# Design review: a minibinder against an MPN domain-containing protein

## The starting design

The starting design is an 86-residue minibinder, modelled with its first strand paired along a strand of the target and its third helix lying alongside. The target is an MPN domain-containing protein from Coprobacillus cateniformis, possibly a single domain of it.

Target sequence: MNKLDRIKEFLINDIHLSKEAEEVVLLIGLDTQLNMTGFFEVSRGSIEESLCVPRDVFKRLLLANASAFVIAHNHPSENPEPSLEDINNARALREASEIMGIKMVDYLIAAGDNIISFKKENIF

Starting binder: RRLDLTYADLVRRDAEGGELEALARRWPGLAARLDIAAEQLAGTDDTVRFAFFDGDDALRVTVDVAAQVVDASDSARRLSLPFERR

Backbone model:
Amino acid sequence: MNKLDRIKEFLINDIHLSKEAEEVVLLIGLDTQLNMTGFFEVSRGSIEESLCVPRDVFKRLLLANASAFVIAHNHPSENPEPSLEDINNARALREASEIMGIKMVDYLIAAGDNIISFKKENIF
Amino acid sequence: RRLDLTYADLVRRDAEGGELEALARRWPGLAARLDIAAEQLAGTDDTVRFAFFDGDDALRVTVDVAAQVVDASDSARRLSLPFERR
């Protein structure tokens, strides 16, 4: 099982991200070997934190000594289609990550039993 | 409304043994992340979770504003600290 598959398993089987009744944004910090160093809920519900601004992301990653990261959130509707806002947020974080030198590995959406990978879907 | 949820506030509530301070020594990011959680949750009744990982050990923390409690545990310690709203 590759490292990304382990992260997906963690999100589904430990965190139960697909079962959240409201939209929750998660940040997973990774070391240079893509082992998890930390996990953080960045926002929940319709709070402004759904903007997922780079300052809030990177301050958490530094606390976890992360070299890389994954963002994940769920769609309570179980609709896997990324919104335009989801795509714009992912691209903005990727740009910031290149400046910070902490690699954004992927952006994941959990919808029902499925996890959609922006990297796999060539969205960024 | 302000929450008495910063690391300093919670240390004062953990009067009996320094269990939170022991966790903070084991997990260097804990104090700062609790302060971030306090800012994040101000004015809400929300819950947030976070964790730090070190090999097979993990610190898992839940901050629950509605229940007014912080739960934290690793392989060695488990604590539950109440906090107040102002």
């Amino acid at each position: 099982m590759n490292k990304l598959d382990r992260i997906k398993e963690f999100l589904i089987n430990d965190i139960h991200l697909s079962k959240e009744a409201e939209e929750v944004v998660l940040l997973i910090g990774l070391d240079t070997q893509l082992n998890m160093t930390g996990f953080f809920e960045v926002s929940r519900g319709s709070i402004e934190e759904s903007l997922c601004v780079p300052r809030d992301v990177f301050k958490r990653l530094l606390l976890a000594n992360a070299s890389a990261f994954v963002i994940a959130h769920n769609h309570p509707s179980e609709n896997p289609e990324p919104s335009l806002e989801d795509i714009n947020n992912a691209r903005a974080l990727r740009e910031a990550s290149e400046i910070m030198g902490i690699k954004m590995v992927d952006y994941l959406i959990a919808a029902g039993d499925n996890i959609i990978s922006f990297k796999k879907e060539n969205i960024f | 409304r302000r929450l008495d949820l910063t690391y300093a506030d919670l240390v004062r509530r953990d009067a009996e043994g320094g269990e939170l301070e022991a966790l903070a020594r084991r997990w260097p990011g804990l104090a700062a992340r609790l302060d971030i959680a306090a800012e994040q949750l101000a004015g809400t009744d929300d819950t947030v979770r976070f964790a730090f990982f070190d090999g097979d050990d993990a610190l898992r923390v839940t901050v629950d504003v509605a229940a007014q409690v912080v739960d934290a545990s690793d392989s060695a310690r488990r604590l539950s600290l109440p906090f107040e709203r102002r």

The binder's Arg49, Ala51 and Phe53 form backbone hydrogen bonds with the target's Glu41, Phe39 and Thr37, respectively. Between them, binder Phe50 and Phe52 rest on target Phe40. From the third helix, binder Ala32 and Ile36 touch target Leu63 and Lys59, while binder Gln40 hydrogen-bonds to the target strand. Both chains have an arginine at position 60, and the binder's, on its second strand, forms a salt bridge with target Asp14.

Every structure here, and every verdict on whether binding rises, falls or holds, comes from computation rather than measurement. Each mutant carries one or more swaps in the binder and is compared with the incumbent, the best design up to that point.

## The third helix and the paired strand

The thing to know about Q40M+R49W+R60K is that it is predicted to weaken the interaction greatly. In the incumbent, binder Gln40 hydrogen-bonds to target Arg60 and the backbone of target Glu41 and Val42, while binder Arg49 forms salt bridges with target Glu20 and Glu41. Methionine and tryptophan cannot reproduce that chemistry, and lysine shortens the binder's reach toward target Asp14. The mutant has no reliable pose, and the blame cannot be divided.

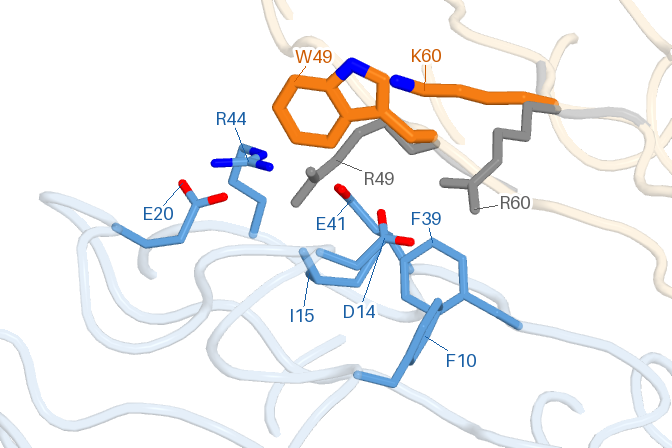
R49W and R60K are overlaid on the incumbent's pose near target Asp14, Glu20 and Glu41, with old side chains gray, new ones orange and target residues blue. These views use one predicted model apiece and draw its polar contacts as dashes; the text follows the consensus of the predictions, so the two can differ.

The modelled effect of G29W+Q40M+A51L on target engagement is a large reduction. Besides giving up the amide of binder Gln40, it adds bulk where binder Gly29 grazes target Leu63 and binder Ala51 sits against target Phe39. Crowding is plausible, but the complex is too uncertain to show it.

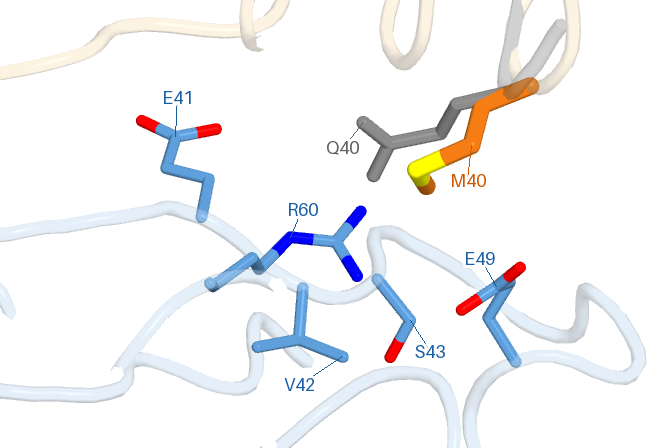
Q40M is placed on the incumbent's pose beside target Glu41, Val42 and Arg60.

Taken on its own, Q40F appears in the model to disfavor binding strongly. Glutamine can both donate and accept hydrogen bonds, which suits a site lined by target backbone and target Arg60. A phenyl ring is larger and offers no such groups, which probably explains why no dependable pose emerges.

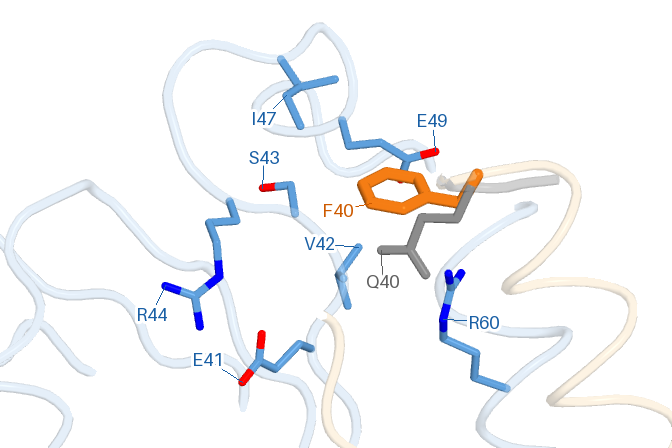
Q40F is overlaid on the incumbent's pose among target Glu41, Val42, Ser43 and Arg60.

As a result of V48K, predicted affinity is lost. Binder Val48, on the first strand, only brushes target Glu41, and the mutant's placement is uncertain. Lysine might seem a good partner for that glutamate, but it also puts positive charge near target Arg44 and replaces a branched residue well suited to strands. The contacts do not settle the cause.

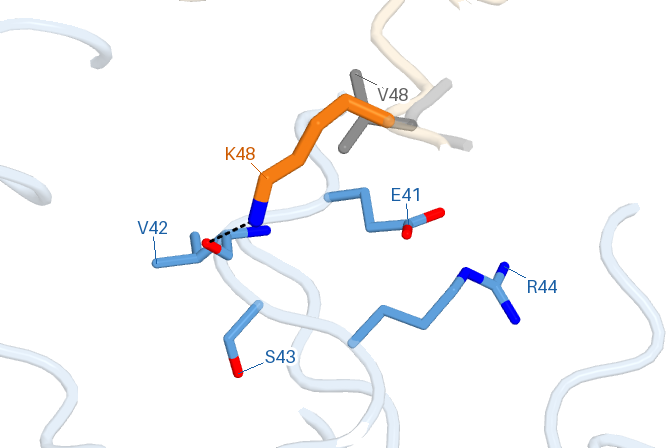
V48K is shown with target Glu41, Val42, Ser43 and Arg44.

## The fourth strand

R78S likely favors complex formation, according to the prediction, and the mutant becomes the incumbent. Neither arginine nor serine at this position on the binder's fourth strand keeps a steady contact with the target, so the interface does not explain the gain.

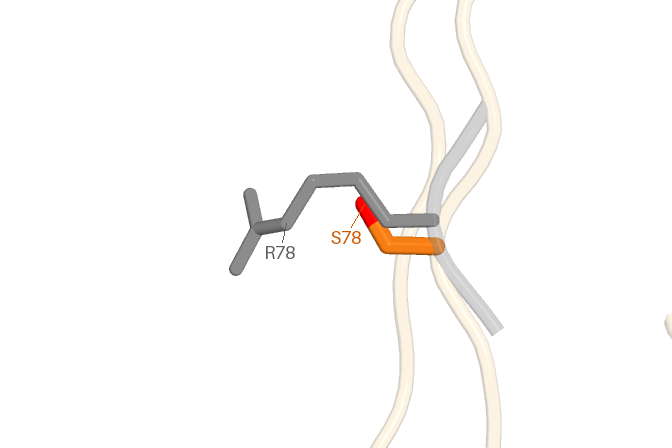
R78S is shown with no target residue near enough to draw.

## The aromatic contacts and their neighbors

The thing to know about F52L+F53D is that it sharply weakens the computed interaction. Binder Phe52 packs against target Phe40, Leu63 and Ala64, and binder Phe53 lies among target Phe10, Met36, Thr37, Gly38 and Phe39. Leucine offers less surface, and aspartate brings charge to a largely nonpolar patch. Either could account for the lack of a trustworthy pose.

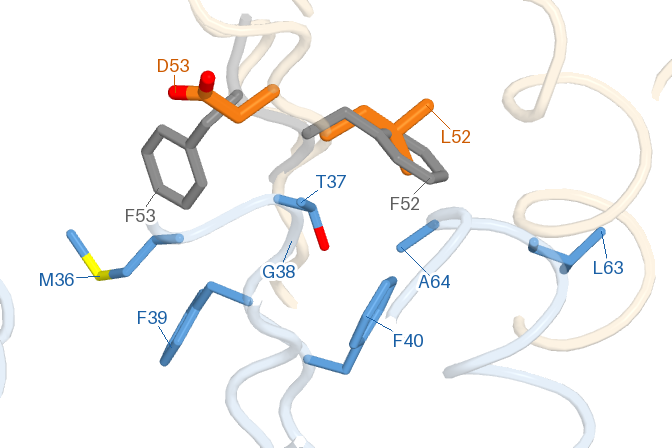
F52L and F53D are laid onto the incumbent's pose near target Met36, Phe39, Phe40 and Leu63.

The predicted effect of G29L+I36D+F50M on engagement is a reduction, although the new contacts look reasonable. Binder Leu29 reaches target Leu63 and Ala64, binder Asp36 forms salt bridges with target Lys59 and Arg60, and binder Met50 still meets target Phe40. However, binder Ala32 loses target Leu63 and binder Phe52 loses target Ala64. The new contacts may displace existing packing, and exposed salt bridges often repay little of the cost of shedding water.

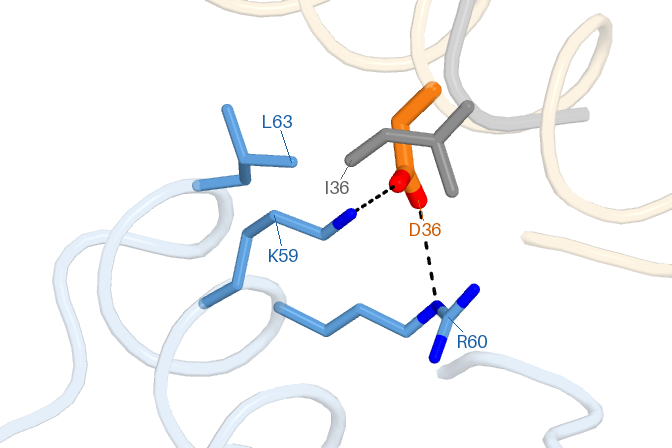
I36D is shown beside target Lys59, Arg60 and Leu63.

Taken together, R49A+R53-position swap F53R appear in the model to disfavor binding heavily. Alanine at binder position 49 cannot reach the target's Glu20 and Glu41 carboxylates, and arginine at 53 puts a charge where a ring lay by target Phe10 and Phe39. No convincing pose is found, perhaps because both ends of the strand pairing suffer at once.

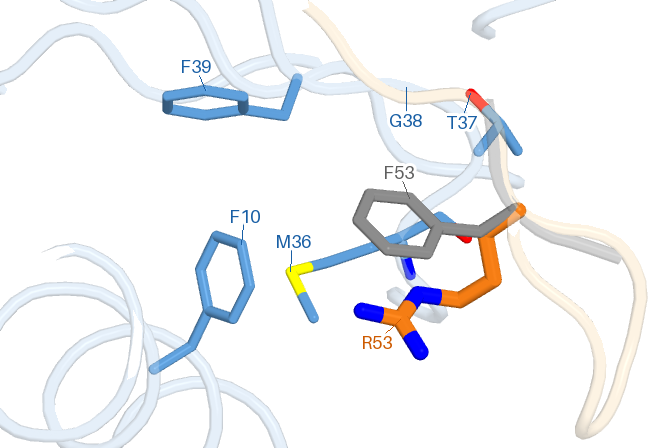
F53R is overlaid on the incumbent's pose against target Phe10, Met36 and Phe39.

As a result of Q40V+F50L+F53W, much predicted affinity is lost. Valine removes the side-chain hydrogen bonds of binder Gln40, leucine presents less surface to target Phe40, and tryptophan enlarges the ring beside target Gly38. With no firm pose, these effects cannot be separated.

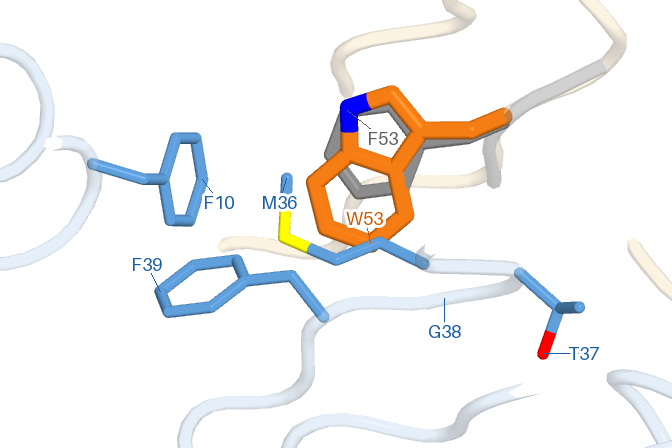
F53W is placed on the incumbent's pose near target Phe10, Gly38 and Phe39.

A32R+Q40K+F53W likely disfavors complex formation by a wide computed margin. Arginine replaces the small binder alanine touching target Leu63, and lysine brings positive charge toward target Arg60. Repulsion from the basic target helix is a reasonable guess, though the pose is unresolved. Tryptophan at binder position 53 again shares its mutant with a Gln40 swap, so its own effect is unknown.

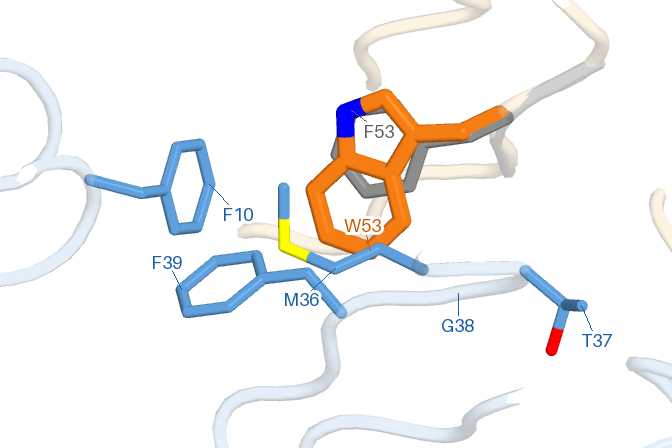
F53W is laid onto the incumbent's pose beside target Met36, Thr37 and Phe39.

The thing to know about R49A+F53I is that it is expected to weaken the interaction severely. Isoleucine keeps binder position 53 hydrophobic but lacks the flat face that lay by target Phe10 and Phe39. The mutant again has no reliable pose, so a nonpolar side chain of this shape is not enough once the salt bridges of binder Arg49 are gone.

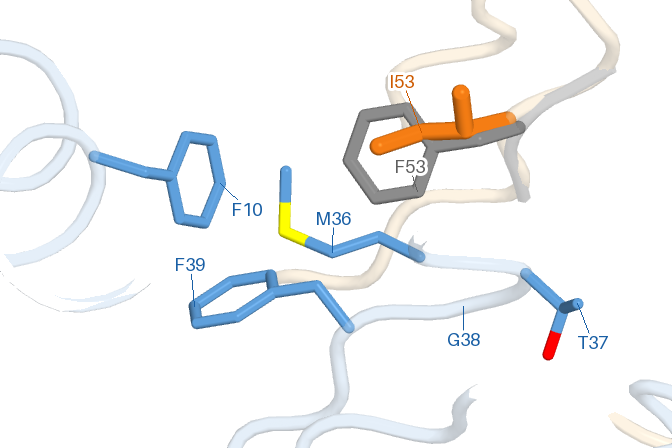
F53I is overlaid on the incumbent's pose among target Phe10, Met36 and Phe39.

The computed effect of R33A+R49L+F53H on engagement is a steep reduction, with no credible placement of the binder. Alanine removes a like charge near target Arg60, but also the side chain with which binder Arg33 leans on target Phe40. Leucine cannot pair with target Glu20 or Glu41, and histidine is a smaller, more polar ring than binder Phe53. These losses presumably outweigh any relief of repulsion.

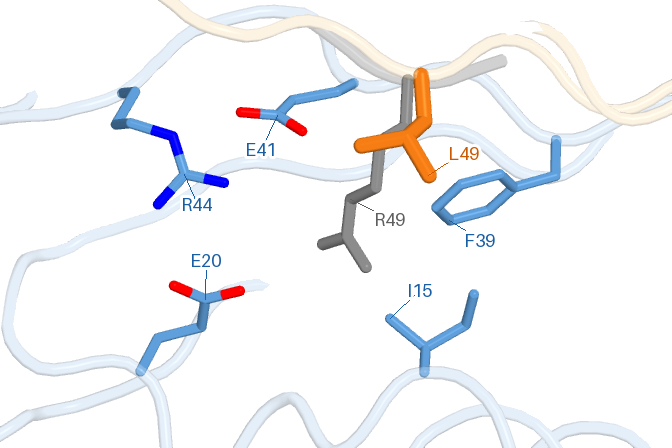
R49L is placed on the incumbent's pose near target Glu20, Glu41 and Arg44.

## Around target Glu41

Taken as a pair, V48T+V65A appears in the model to favor binding strongly, and both swaps enter the incumbent. Threonine keeps valine's branched shape and adds a hydroxyl, and binder Thr48 now hydrogen-bonds to the backbone of target Glu41. Binder Glu39 also gains a salt bridge with target Lys59, and binder Thr47 a hydrogen bond to target Arg44, though binder Phe52 slips off target Phe40. Thr48 is the natural explanation, but binder Ala65, in a loop with no steady target contact, may contribute.

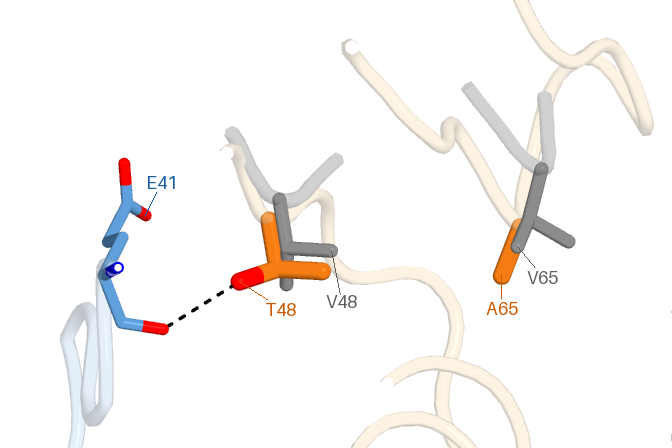
V48T and V65A are shown with target Glu41.

As a result of E39M+T48S+F50M, predicted affinity falls a long way. Methionine at binder position 39 cannot keep the salt bridge to target Lys59. Serine retains a hydroxyl at 48 but loses the branching, and a flexible chain replaces the ring on target Phe40. The pose is unreliable, so whether serine alone could stand in for threonine stays open.

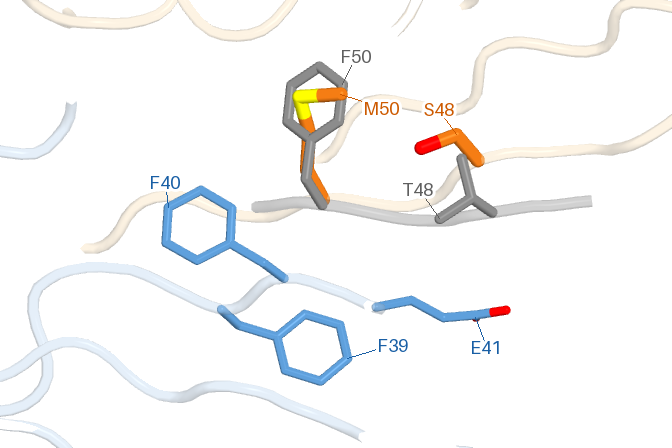
F50M and T48S are shown alongside target Phe39, Phe40 and Glu41.

## Facing the target helix

Q40E likely disfavors complex formation, and the computed drop is large. Binder Glu40 forms a salt bridge with target Arg60 but gives up the hydrogen bonds to the backbone of target Glu41 and Val42, and it sits near the like charge of target Asp56. The bridge from binder Glu39 to target Lys59 also disappears. In this background, the new charge pair apparently does not cover those losses.

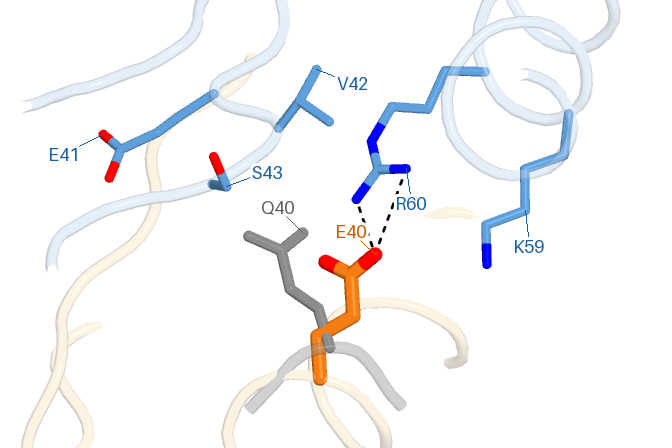
Q40E is shown with target Glu41, Val42, Lys59 and Arg60.

The thing to know about L5F+A15P+R33M is that it is predicted to strengthen the interaction, and all three swaps join the incumbent. Binder Met33 packs on target Leu63 as well as Phe40, and binder Phe52 settles against target Phe40, Leu63 and Ala64. The binder's Glu39 salt bridge and Thr47 hydrogen bond drop out. A flexible, uncharged side chain seems to suit this nonpolar patch beside target Arg60. The loop swaps at binder positions 5 and 15 make no steady target contact, but their share is unknown.

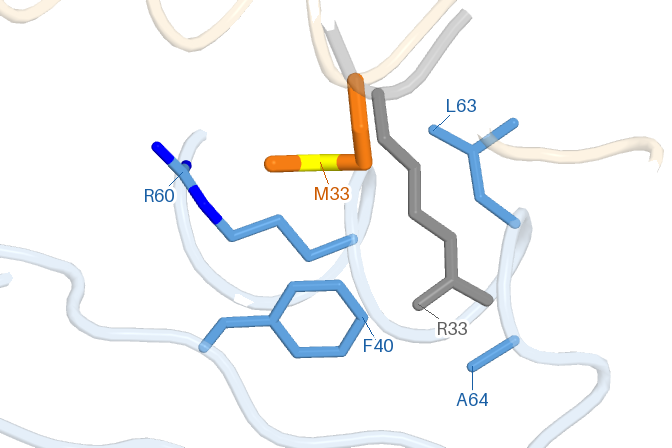
R33M is shown among target Phe40, Arg60, Leu63 and Ala64.

The modelled effect of M33W+T47N+R60K on engagement is a large reduction. Binder Trp33 keeps target Phe40 but trades target Leu63 for Arg60, and binder Phe52 also loses target Leu63. Binder Lys60 fails to hold the salt bridge to target Asp14, while binder Asn47 stays as peripheral as the threonine was. Poorer packing and the missing bridge are both plausible causes, even though binder Glu39 regains target Lys59.

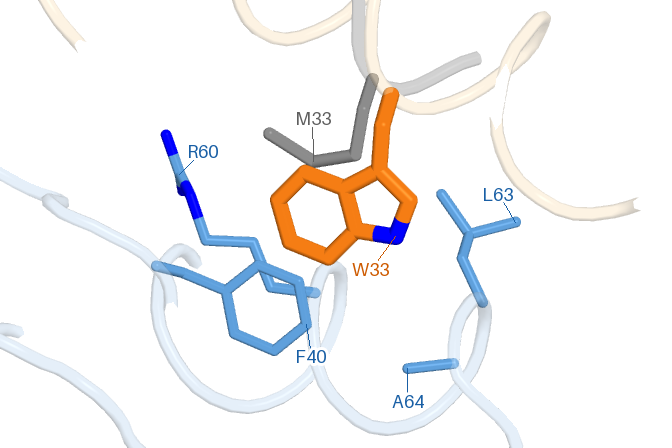
M33W is shown beside target Phe40, Arg60 and Leu63.

Taken on its own in the present incumbent, Q40E appears binding-neutral in the model, and glutamine stays. Binder Glu40 again gives up the hydrogen bonds to target backbone and lies near target Asp56, but it now forms salt bridges with both target Lys59 and Arg60. This incumbent also has no Glu39 bridge to lose. Those differences may explain why the same swap costs so much earlier and about breaks even here.

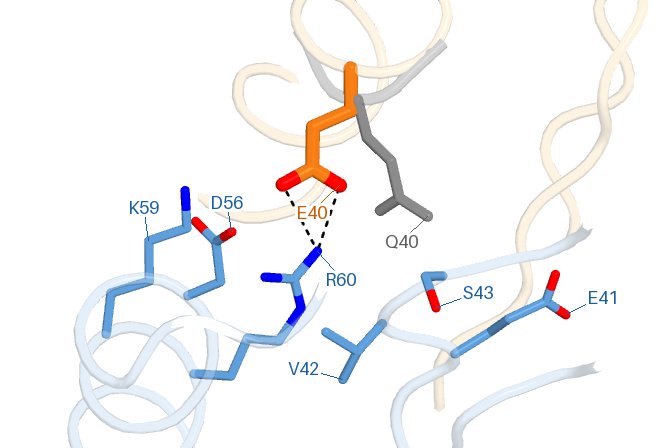
Q40E is shown with target Val42, Asp56, Lys59 and Arg60.

## The middle of the paired strand

As a result of R49F+F50I+A51Y, a great deal of predicted affinity is lost. Binder Phe49 packs along target Phe39, Phe40 and Glu41, but the salt bridges and the backbone pairing with target Glu41 vanish, as does the hydrogen bond from binder Thr48. Binder Ile50 still touches target Phe40. Binder Tyr51 reaches target Phe10, which binder Phe53 then no longer contacts. The added rings seem to substitute for existing packing while loosening the strand.

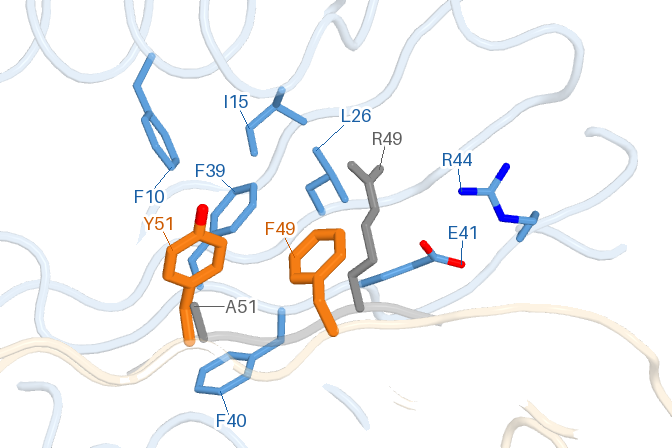
R49F and A51Y are shown with target Phe10, Phe39, Phe40 and Glu41.

## What this target wants

The best design carries L5F+A15P+R33M+V48T+V65A+R78S. It is predicted to bind far better than the start, with a confidently modelled interface.

Final binder: RRLDFTYADLVRRDPEGGELEALARRWPGLAAMLDIAAEQLAGTDDTTRFAFFDGDDALRVTVDAAAQVVDASDSARSLSLPFERR

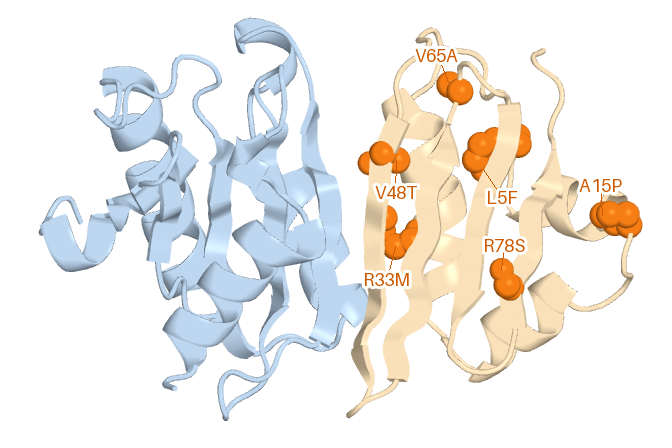
The whole final complex is shown with the target pale blue, the binder pale orange and the side chains that differ from the start as orange spheres.

The predictions favor a binder strand paired with the target from Thr37 to Glu41. Along it, they favor threonine at 48 for the backbone of target Glu41, arginine at 49 for target Glu20 and Glu41, and a small residue at 51. Phenylalanines at 50 and 52 cover target Phe40, and another at 53 meets target Phe10 and Phe39. Every mutant that changes binder positions 49 to 53 fares worse, although none tests one of them alone.

On the third helix, the predictions favor glutamine at 40, where glutamate at best breaks even. They also favor compact or flexible nonpolar residues at 32, 33 and 36, facing target Phe40, Leu63 and Lys59. Arginine at binder position 60 holds target Asp14, which lysine does not in the one mutant where that can be seen.

The things to avoid are phenylalanine at binder position 40, lysine at 48 and, more tentatively, charge at 53 or extra bulk that displaces existing packing. A new salt bridge or aromatic contact should be weighed against what it disrupts, since several appear in mutants predicted to bind less well.